Interviewer: How does an antibody grip a site where exposed strand backbone and hydrophobic side chains lie among charges of both signs? The target is a bacterial polymerase nucleotidyl transferase domain-containing protein.

Target sequence: MVDRIVRGFAPEQVILFGSYARGEADKDSDVDLLVVLPKIEGSRRQKCVDIRVALHAMGLAKDIVILTPEELAAEKTISGTIGRAVEREGRILYERTH

Starting antibody Fv: VH: EVQLVQSGAEVKKPGSSVKVSCKASGGSFSIYLISWVRQAPGQGLEWMGVIDPSLGRINYAQKFQGRVTITADESTSTAYMELSSLRSEDTAVYYCARSRGWLNGLYSWGQGTLVTVSS VL: NFMLTQPHSVSESPGKTVTISCTRSSGSISRYFLQWYQQRPGSAPTTVIYEGSNRPSGVPDRFSGSIDSSSNSASLTISGLKTEDEADYYCQSADIKYLIQVFGGGTKLTVL

In silico complex, binder last:
Amino acid sequence: MVDRIVRGFAPEQVILFGSYARGEADKDSDVDLLVVLPKIEGSRRQKCVDIRVALHAMGLAKDIVILTPEELAAEKTISGTIGRAVEREGRILYERTH
Amino acid sequence: EVQLVQSGAEVKKPGSSVKVSCKASGGSFSIYLISWVRQAPGQGLEWMGVIDPSLGRINYAQKFQGRVTITADESTSTAYMELSSLRSEDTAVYYCARSRGWLNGLYSWGQGTLVTVSS
Amino acid sequence: NFMLTQPHSVSESPGKTVTISCTRSSGSISRYFLQWYQQRPGSAPTTVIYEGSNRPSGVPDRFSGSIDSSSNSASLTISGLKTEDEADYYCQSADIKYLIQVFGGGTKLTVL
């Protein structure tokens, strides 16, 4: 799962949030992932679709959000954003070594 | 490069507790996870638990739930592992190890702390 | 909750090739990163393979890692075996659902 994201999209980080990060997931819960990309060129929607397609064959329900490091930093202080949710409950699943 | 330096060896009696420290030197502590892993004499590596010091998020292996407490002090870049109700089978070398994320490998290990529990 | 199973010991002569297996009991081994650690007596473990097949700086290229999805297993292969390779070897992986880490039971490599 995370290995496919790492090899296919070269993220800076992959961060778990939502019910799985809180330990509150049930059988109906999706895995909520933030994929932090160093830059996002072209359509954000298409990039999210590409990531979801890469993971769909693995049989896990997933919600994918993408941000750059700058966008994540900016969102951490703004109520109701993914960046704020991640700041409060996020668990770093993967971080690039470099 | 961050180095992990652990507290010295300890000899404990059954029923007591031990608290081992793990200090990060030469770098930032707060953006990485600290795991605790033990190894009884002649045995394999056994994962005990992990802390994310920046969020205070902690997970324990089920075997140690209720006896282990993992904490961190960001101001001193130090993680702690406390094991209570010690038994002779808790005699082991206790390692701290660092990872970037929950699914990343453990890439930096402390030198280990021998804890001997003898009656 | 899963286990990683390794052979208890393997042995081989200097200059030869040895393969150490690591089999995951449940869940696909290819969904998660798998690491290999070397531990010499009296020392802390060190990483020889991370994320399935990558070598850290300083690890000789005669160490290689691979994943076999059909057998749900990983392999550490050491070619050109040297006496200094005599050590214990552990595989390790994690589980996203419980956020736990699991080590294999370890394999003692003897170089005869």

Designer: It has to match hydrogen bonds, shape and charge together. Every structure and effect on binding here comes from computation, not experiment. HC and LC mark the antibody's heavy and light chains, each numbered sequentially.

Interviewer: What happens with HC arginine 57 to leucine plus HC arginine 100 to tyrosine?

Designer: The variant ranks far worse than the start. HC Arg57, in CDR-H2, only grazes target Arg91, while HC Arg100, in CDR-H3, forms a salt bridge with target Glu95. Losing that bridge may matter, but the variant has no reliable pose to inspect.

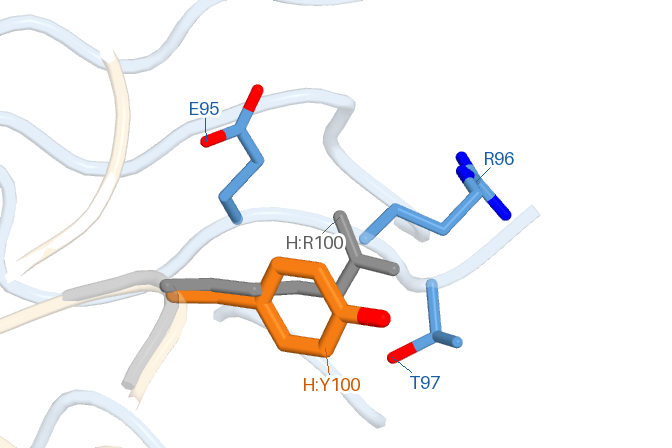
HC arginine 100 to tyrosine near target Glu95 and Thr97, with the old side chain gray, the new orange and the target blue. Only one of the repeated predictions is pictured each time, with dashes for its possible hydrogen bonds; the text goes by what most predictions agree on, which may be fewer bonds.

Interviewer: And HC leucine 55 to lysine with LC isoleucine 96 to tryptophan?

Designer: The modelled interface improves, making this the incumbent, the design that subsequent replacements build on. In CDR-L3, LC Ile96 touches target Leu16 and Leu93, whereas the broader tryptophan reaches Met1, Tyr20, Val31 and Leu60. HC Lys55 settles against target Gly90, though CDR-L1 loses contacts with target Met1 and Val2. Better hydrophobic coverage is a plausible reason, but neither replacement is isolated.

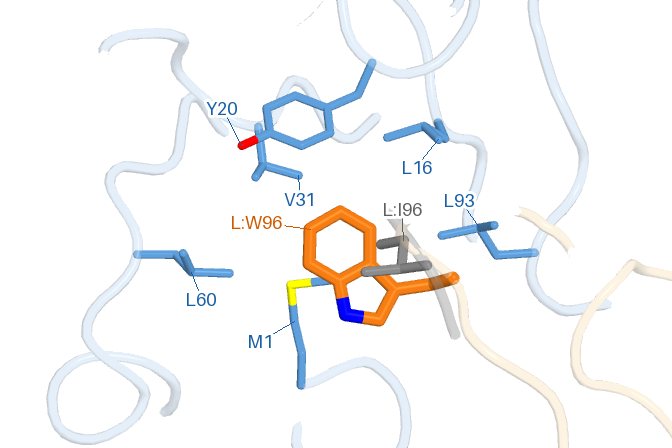
LC isoleucine 96 to tryptophan among target Met1, Tyr20, Val31 and Leu60.

Interviewer: What about HC asparagine 59 to aspartate with HC leucine 103 to tryptophan?

Designer: Together they are computed to be strongly unfavorable, leaving no dependable pose. HC Leu103 nestles against target Val2 and Leu93, where tryptophan may be too bulky. The effect of an acid near target Arg91 cannot be separated out.

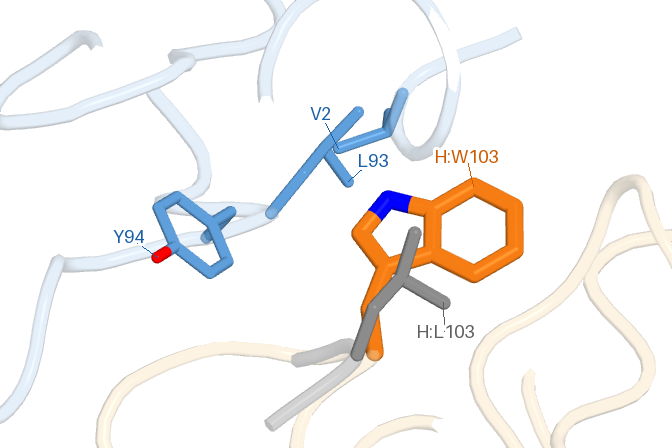
HC leucine 103 to tryptophan, overlaid on the incumbent's pose, with target Val2, Leu93 and Tyr94.

Interviewer: How does LC serine 30 to glycine fare?

Designer: It ranks better and is carried forward. Either residue only brushes target Asp3, but the CDR-L1 neighbours change. LC Arg31 and Tyr32 gain hydrogen bonds from their backbone to that aspartate, and LC Tyr32 takes over from LC Phe33 against target Val6. Glycine's flexibility probably lets the loop settle differently.

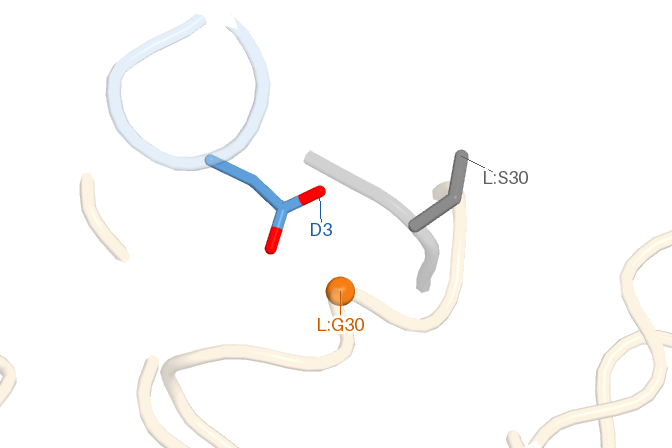
LC serine 30 to glycine beside target Asp3.

Interviewer: And HC leucine 103 to tyrosine with LC phenylalanine 33 to asparagine?

Designer: The modelled interface deteriorates. HC Tyr103 keeps the backbone hydrogen bond to target Leu93 but stops packing against it. LC Asn33 gives up the phenylalanine's packing with target Val2, Asp3 and Tyr94. Both changes appear to thin the nonpolar contact.

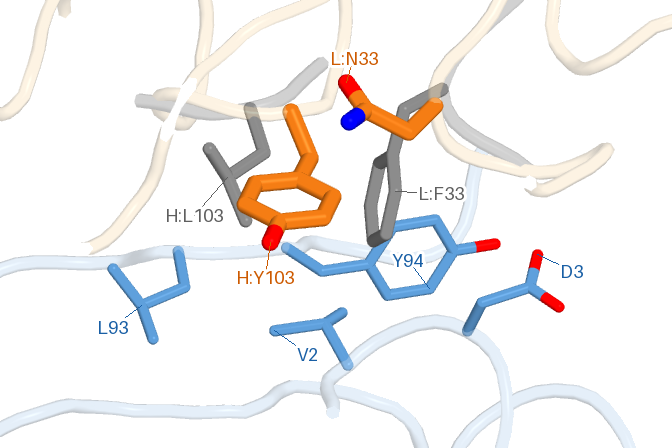
HC leucine 103 to tyrosine and LC phenylalanine 33 to asparagine, with target Val2, Asp3, Leu93 and Tyr94.

Interviewer: What of HC asparagine 59 to arginine plus HC asparagine 104 to serine?

Designer: That pair is predicted to be very harmful, and its placement is uncertain. HC Asn104 normally rests on target Tyr94 and hydrogen-bonds to the Glu95 backbone. Serine may fall short, and HC Arg59 may repel target Arg91.

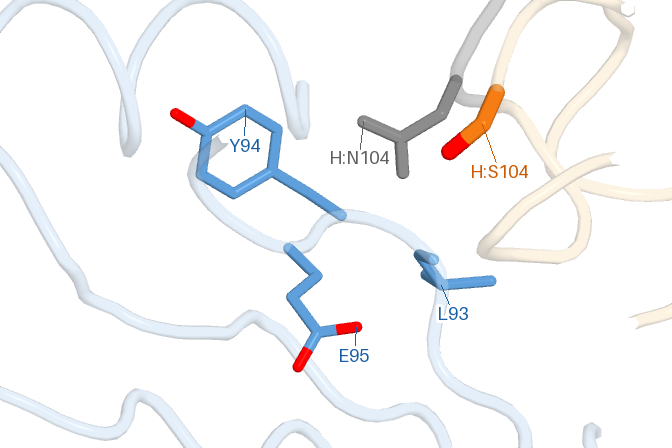
HC asparagine 104 to serine near target Leu93, Tyr94 and Glu95.

Interviewer: And HC asparagine 104 to serine alone?

Designer: It also ranks far worse, so this replacement suffices for a large loss. The shorter side chain loses both the packing and the hydrogen bond. The disturbance spreads along CDR-H3: HC Arg100 stops packing against target Glu95, and HC Trp102 loses its packing and backbone bond with target Leu93.

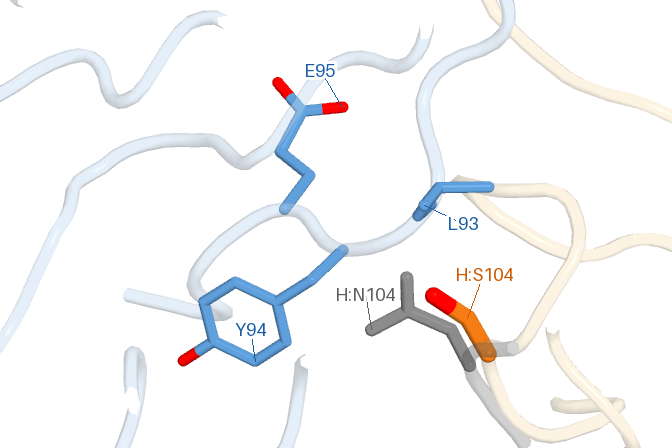
HC asparagine 104 to serine beside target Leu93, Tyr94 and Glu95.

Interviewer: What does HC arginine 100 to tyrosine do by itself?

Designer: It is computed to be highly unfavorable, with no trustworthy pose. A neutral ring cannot reproduce the salt bridge to target Glu95, which suggests that this charge pair helps anchor the loop.

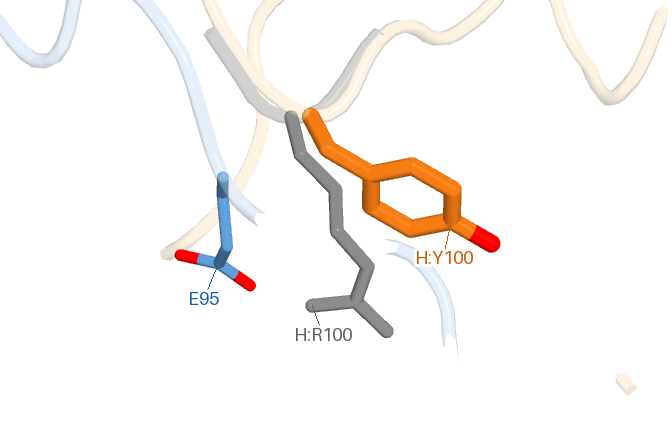
HC arginine 100 to tyrosine, overlaid on the incumbent's pose, with target Glu95.

Interviewer: How about HC arginine 57 to tryptophan with HC leucine 103 to isoleucine?

Designer: The modelled interface deteriorates sharply. In the incumbent, HC Arg57 hydrogen-bonds to the backbone of target Ala21 and Glu89, and tryptophan retains only the packing against Arg91. HC Ile103, branching closer to its backbone, trades packing with target Leu93 for Tyr94. Either change could be responsible.

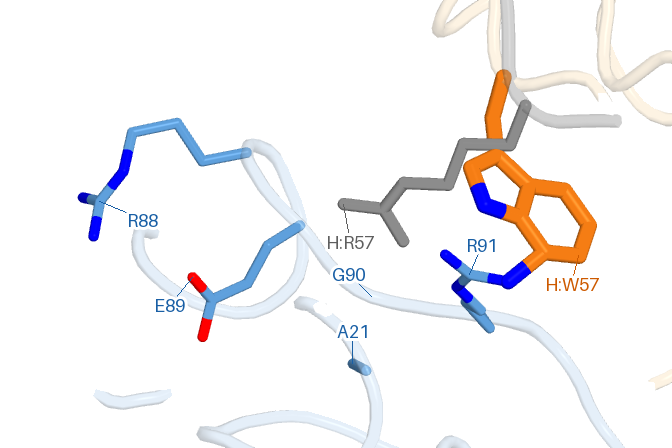
HC arginine 57 to tryptophan near target Ala21, Glu89 and Arg91.

Interviewer: And LC glutamate 51 to tryptophan, in CDR-L2?

Designer: It ranks much worse. Tryptophan lies against target Tyr94 and Thr97 but lacks glutamate's hydrogen bond to Tyr94. LC Tyr50 also loses target Thr97, and HC Trp102 loses its backbone bond to target Leu93. Bulk seems a poor substitute for a polar partner here.

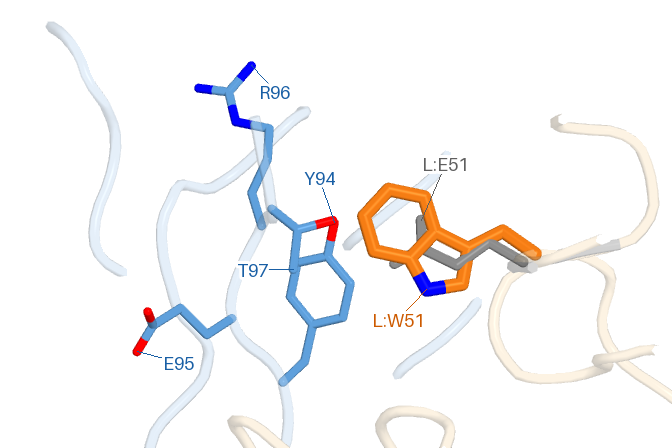
LC glutamate 51 to tryptophan near target Tyr94 and Thr97.

Interviewer: What comes of HC lysine 55 to leucine with HC glycine 101 to tyrosine?

Designer: The combination is predicted to be severely harmful, and no convincing pose emerges. HC Gly101 sits near target Ile92 and Leu93, where a ring might crowd the strand or distort the loop. Restoring leucine at HC 55 may contribute too.

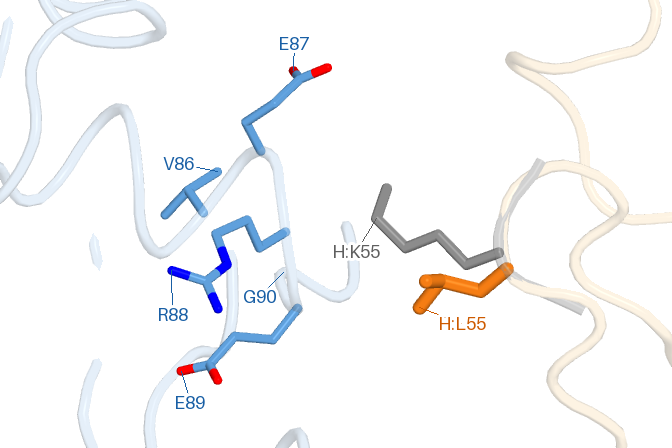
HC lysine 55 to leucine, overlaid on the incumbent's pose, with target Val86 through Gly90.

Interviewer: And HC arginine 57 to glutamine with HC tryptophan 102 to tyrosine?

Designer: They are computed to be favorable, and both join the incumbent. HC Gln57 drops the bond to target Ala21 but keeps the one to the Glu89 backbone, while removing a positive charge beside target Arg91. HC Tyr102 gives up packing with target Leu93, adds a hydrogen bond to Arg91 and preserves the backbone pairing. HC Asn59 also bonds to that arginine, and LC Trp96 regains contact with target Tyr20. The pair seems to give target Arg91 more suitable polar surroundings.

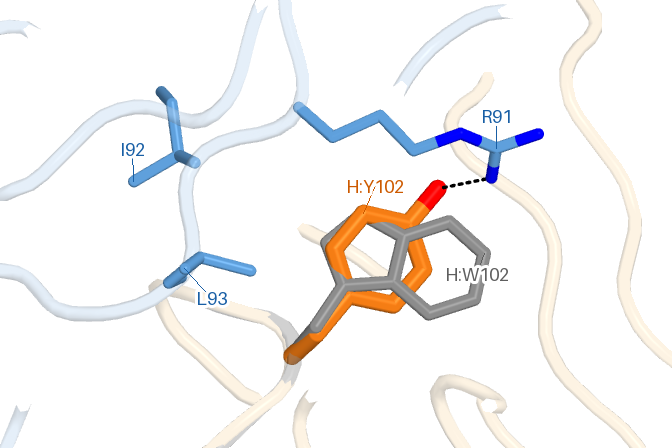
HC tryptophan 102 to tyrosine with target Arg91, Ile92 and Leu93.

Interviewer: What about HC asparagine 104 to arginine?

Designer: The variant ranks far worse and cannot be placed reliably. Although target Glu95 is acidic, asparagine bonds to its backbone, and a long arginine probably cannot reproduce that close fit.

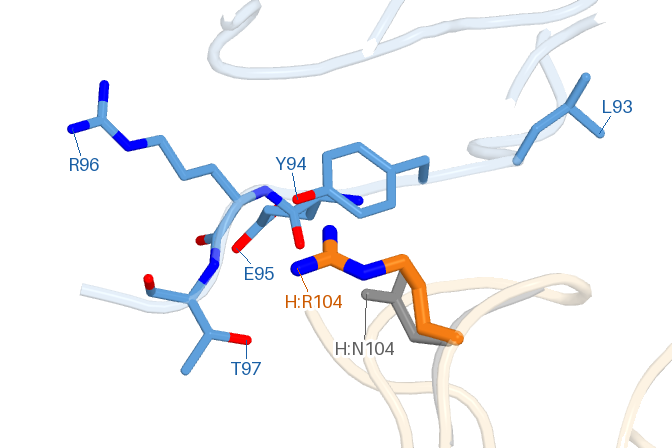
HC asparagine 104 to arginine, overlaid on the incumbent's pose, with target Leu93 through Thr97.

Interviewer: And LC tyrosine 32 to phenylalanine?

Designer: It is predicted to be harmless, ranking about level, so the incumbent keeps tyrosine. Both rings lie against target Val6 and Arg7, and the bond to target Asp3 comes from the backbone. The hydroxyl looks dispensable.

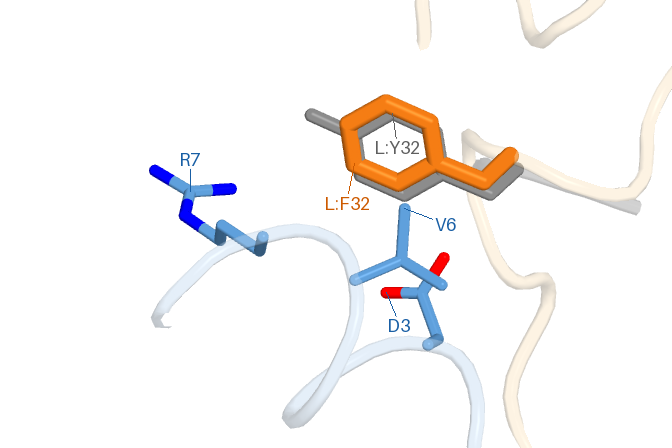
LC tyrosine 32 to phenylalanine with target Asp3, Val6 and Arg7.

Interviewer: How does HC asparagine 104 to serine behave in the present incumbent?

Designer: Again the modelled interface deteriorates greatly. Serine merely skims the strand, and this time LC Glu51 loses its hydrogen bond and packing with target Tyr94. Asparagine apparently supports neighbouring contacts in both backgrounds.

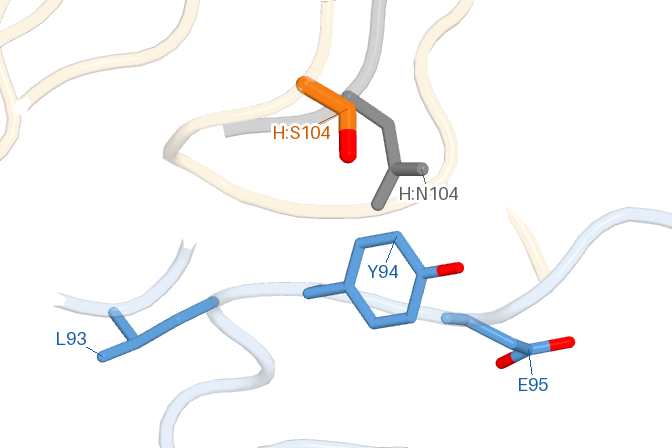
HC asparagine 104 to serine with target Leu93, Tyr94 and Glu95.

Interviewer: What of HC lysine 55 to histidine plus HC tyrosine 102 to valine?

Designer: That is computed to be strongly unfavorable. HC Val102 keeps the backbone pairing but loses the hydrogen bond and packing with target Arg91. HC His55 exchanges packing against target Glu89 and Gly90 for a bond to the Glu87 backbone. The blame cannot be divided, but backbone pairing alone seems insufficient.

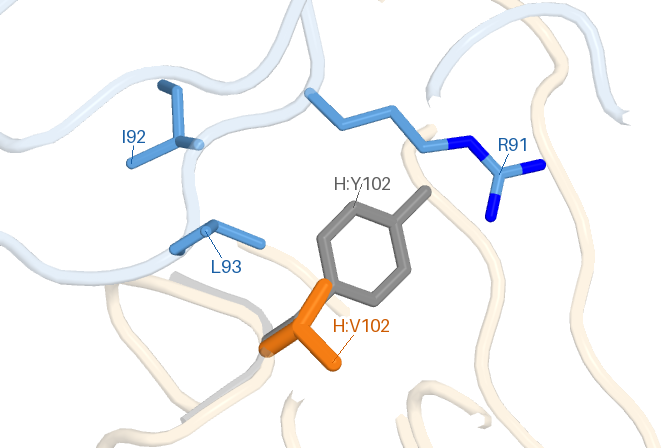
HC tyrosine 102 to valine with target Arg91, Ile92 and Leu93.

Interviewer: And HC glycine 101 to arginine with LC phenylalanine 33 to isoleucine?

Designer: This variant ranks far worse, without a credible pose. Arginine may not fit where glycine approaches the target strand, and isoleucine may not match the ring's contact with target Val2 and Asp3. Neither explanation can be checked against new contacts.

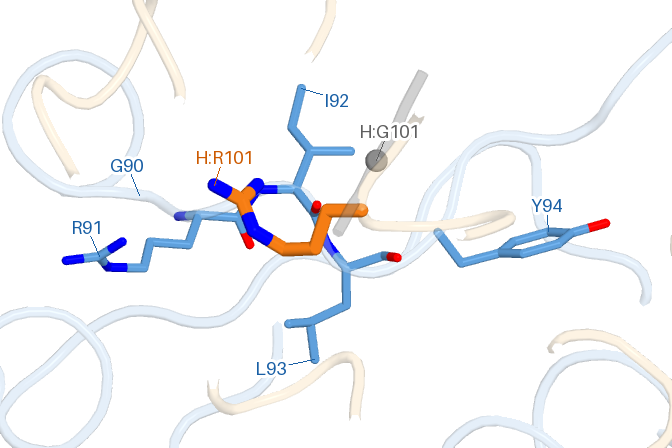
HC glycine 101 to arginine, overlaid on the incumbent's pose, with target Gly90 through Tyr94.

Interviewer: What happens with HC arginine 100 to glutamate?

Designer: It is predicted to be very harmful, and the pose is unresolved. An acid would face target Glu95 in place of its salt-bridge partner. Since neutral tyrosine also fares badly, losing arginine may be enough even without repulsion.

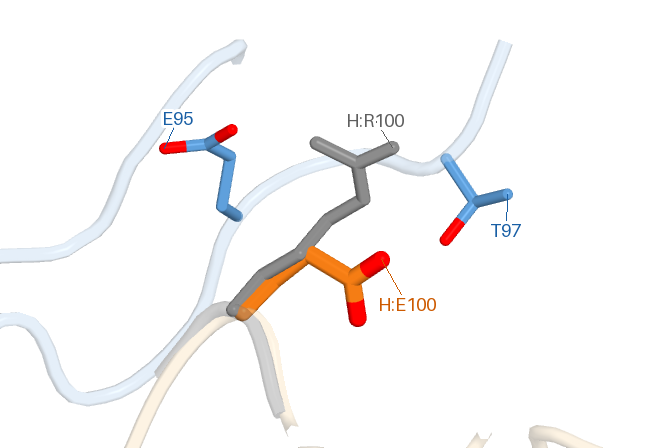
HC arginine 100 to glutamate, overlaid on the incumbent's pose, with target Glu95 and Thr97.

Interviewer: Which design ranks best overall?

Designer: The one carrying HC Lys55, Gln57 and Tyr102 with LC Gly30 and Trp96. It ranks far better than the start, and its interface is predicted with confidence.

Final sequence: VH: EVQLVQSGAEVKKPGSSVKVSCKASGGSFSIYLISWVRQAPGQGLEWMGVIDPSKGQINYAQKFQGRVTITADESTSTAYMELSSLRSEDTAVYYCARSRGYLNGLYSWGQGTLVTVSS VL: NFMLTQPHSVSESPGKTVTISCTRSSGSIGRYFLQWYQQRPGSAPTTVIYEGSNRPSGVPDRFSGSIDSSSNSASLTISGLKTEDEADYYCQSADWKYLIQVFGGGTKLTVL

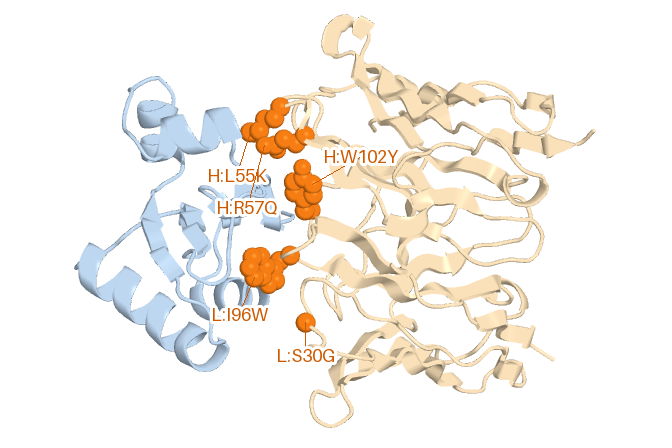
The whole final complex, with the target pale blue, the binder pale orange and side chains that differ from the start as orange spheres.

Interviewer: So what does this target want from a binder?

Designer: The predictions favor a CDR-H3 that pairs its backbone with target Ile92 and Leu93. The clearest side-chain preferences are HC Arg100, for the charge of target Glu95, HC Asn104, for that residue's backbone, and LC Glu51, as a polar partner for target Tyr94. Flexible LC Gly30 appears to help its loop engage target Asp3, and either tyrosine or phenylalanine serves at LC 32.

Paired replacements suggest, less firmly, neutral hydrogen-bonding residues around target Arg91, such as HC Gln57, Asn59 and Tyr102. They also point to hydrophobic packing from HC Leu103, LC Phe33 and a broad ring at LC 96. The predictions argue against removing the salt bridge, shortening or lengthening HC Asn104, putting a large ring at LC 51 and, more tentatively, adding bulk at HC 101 or 103.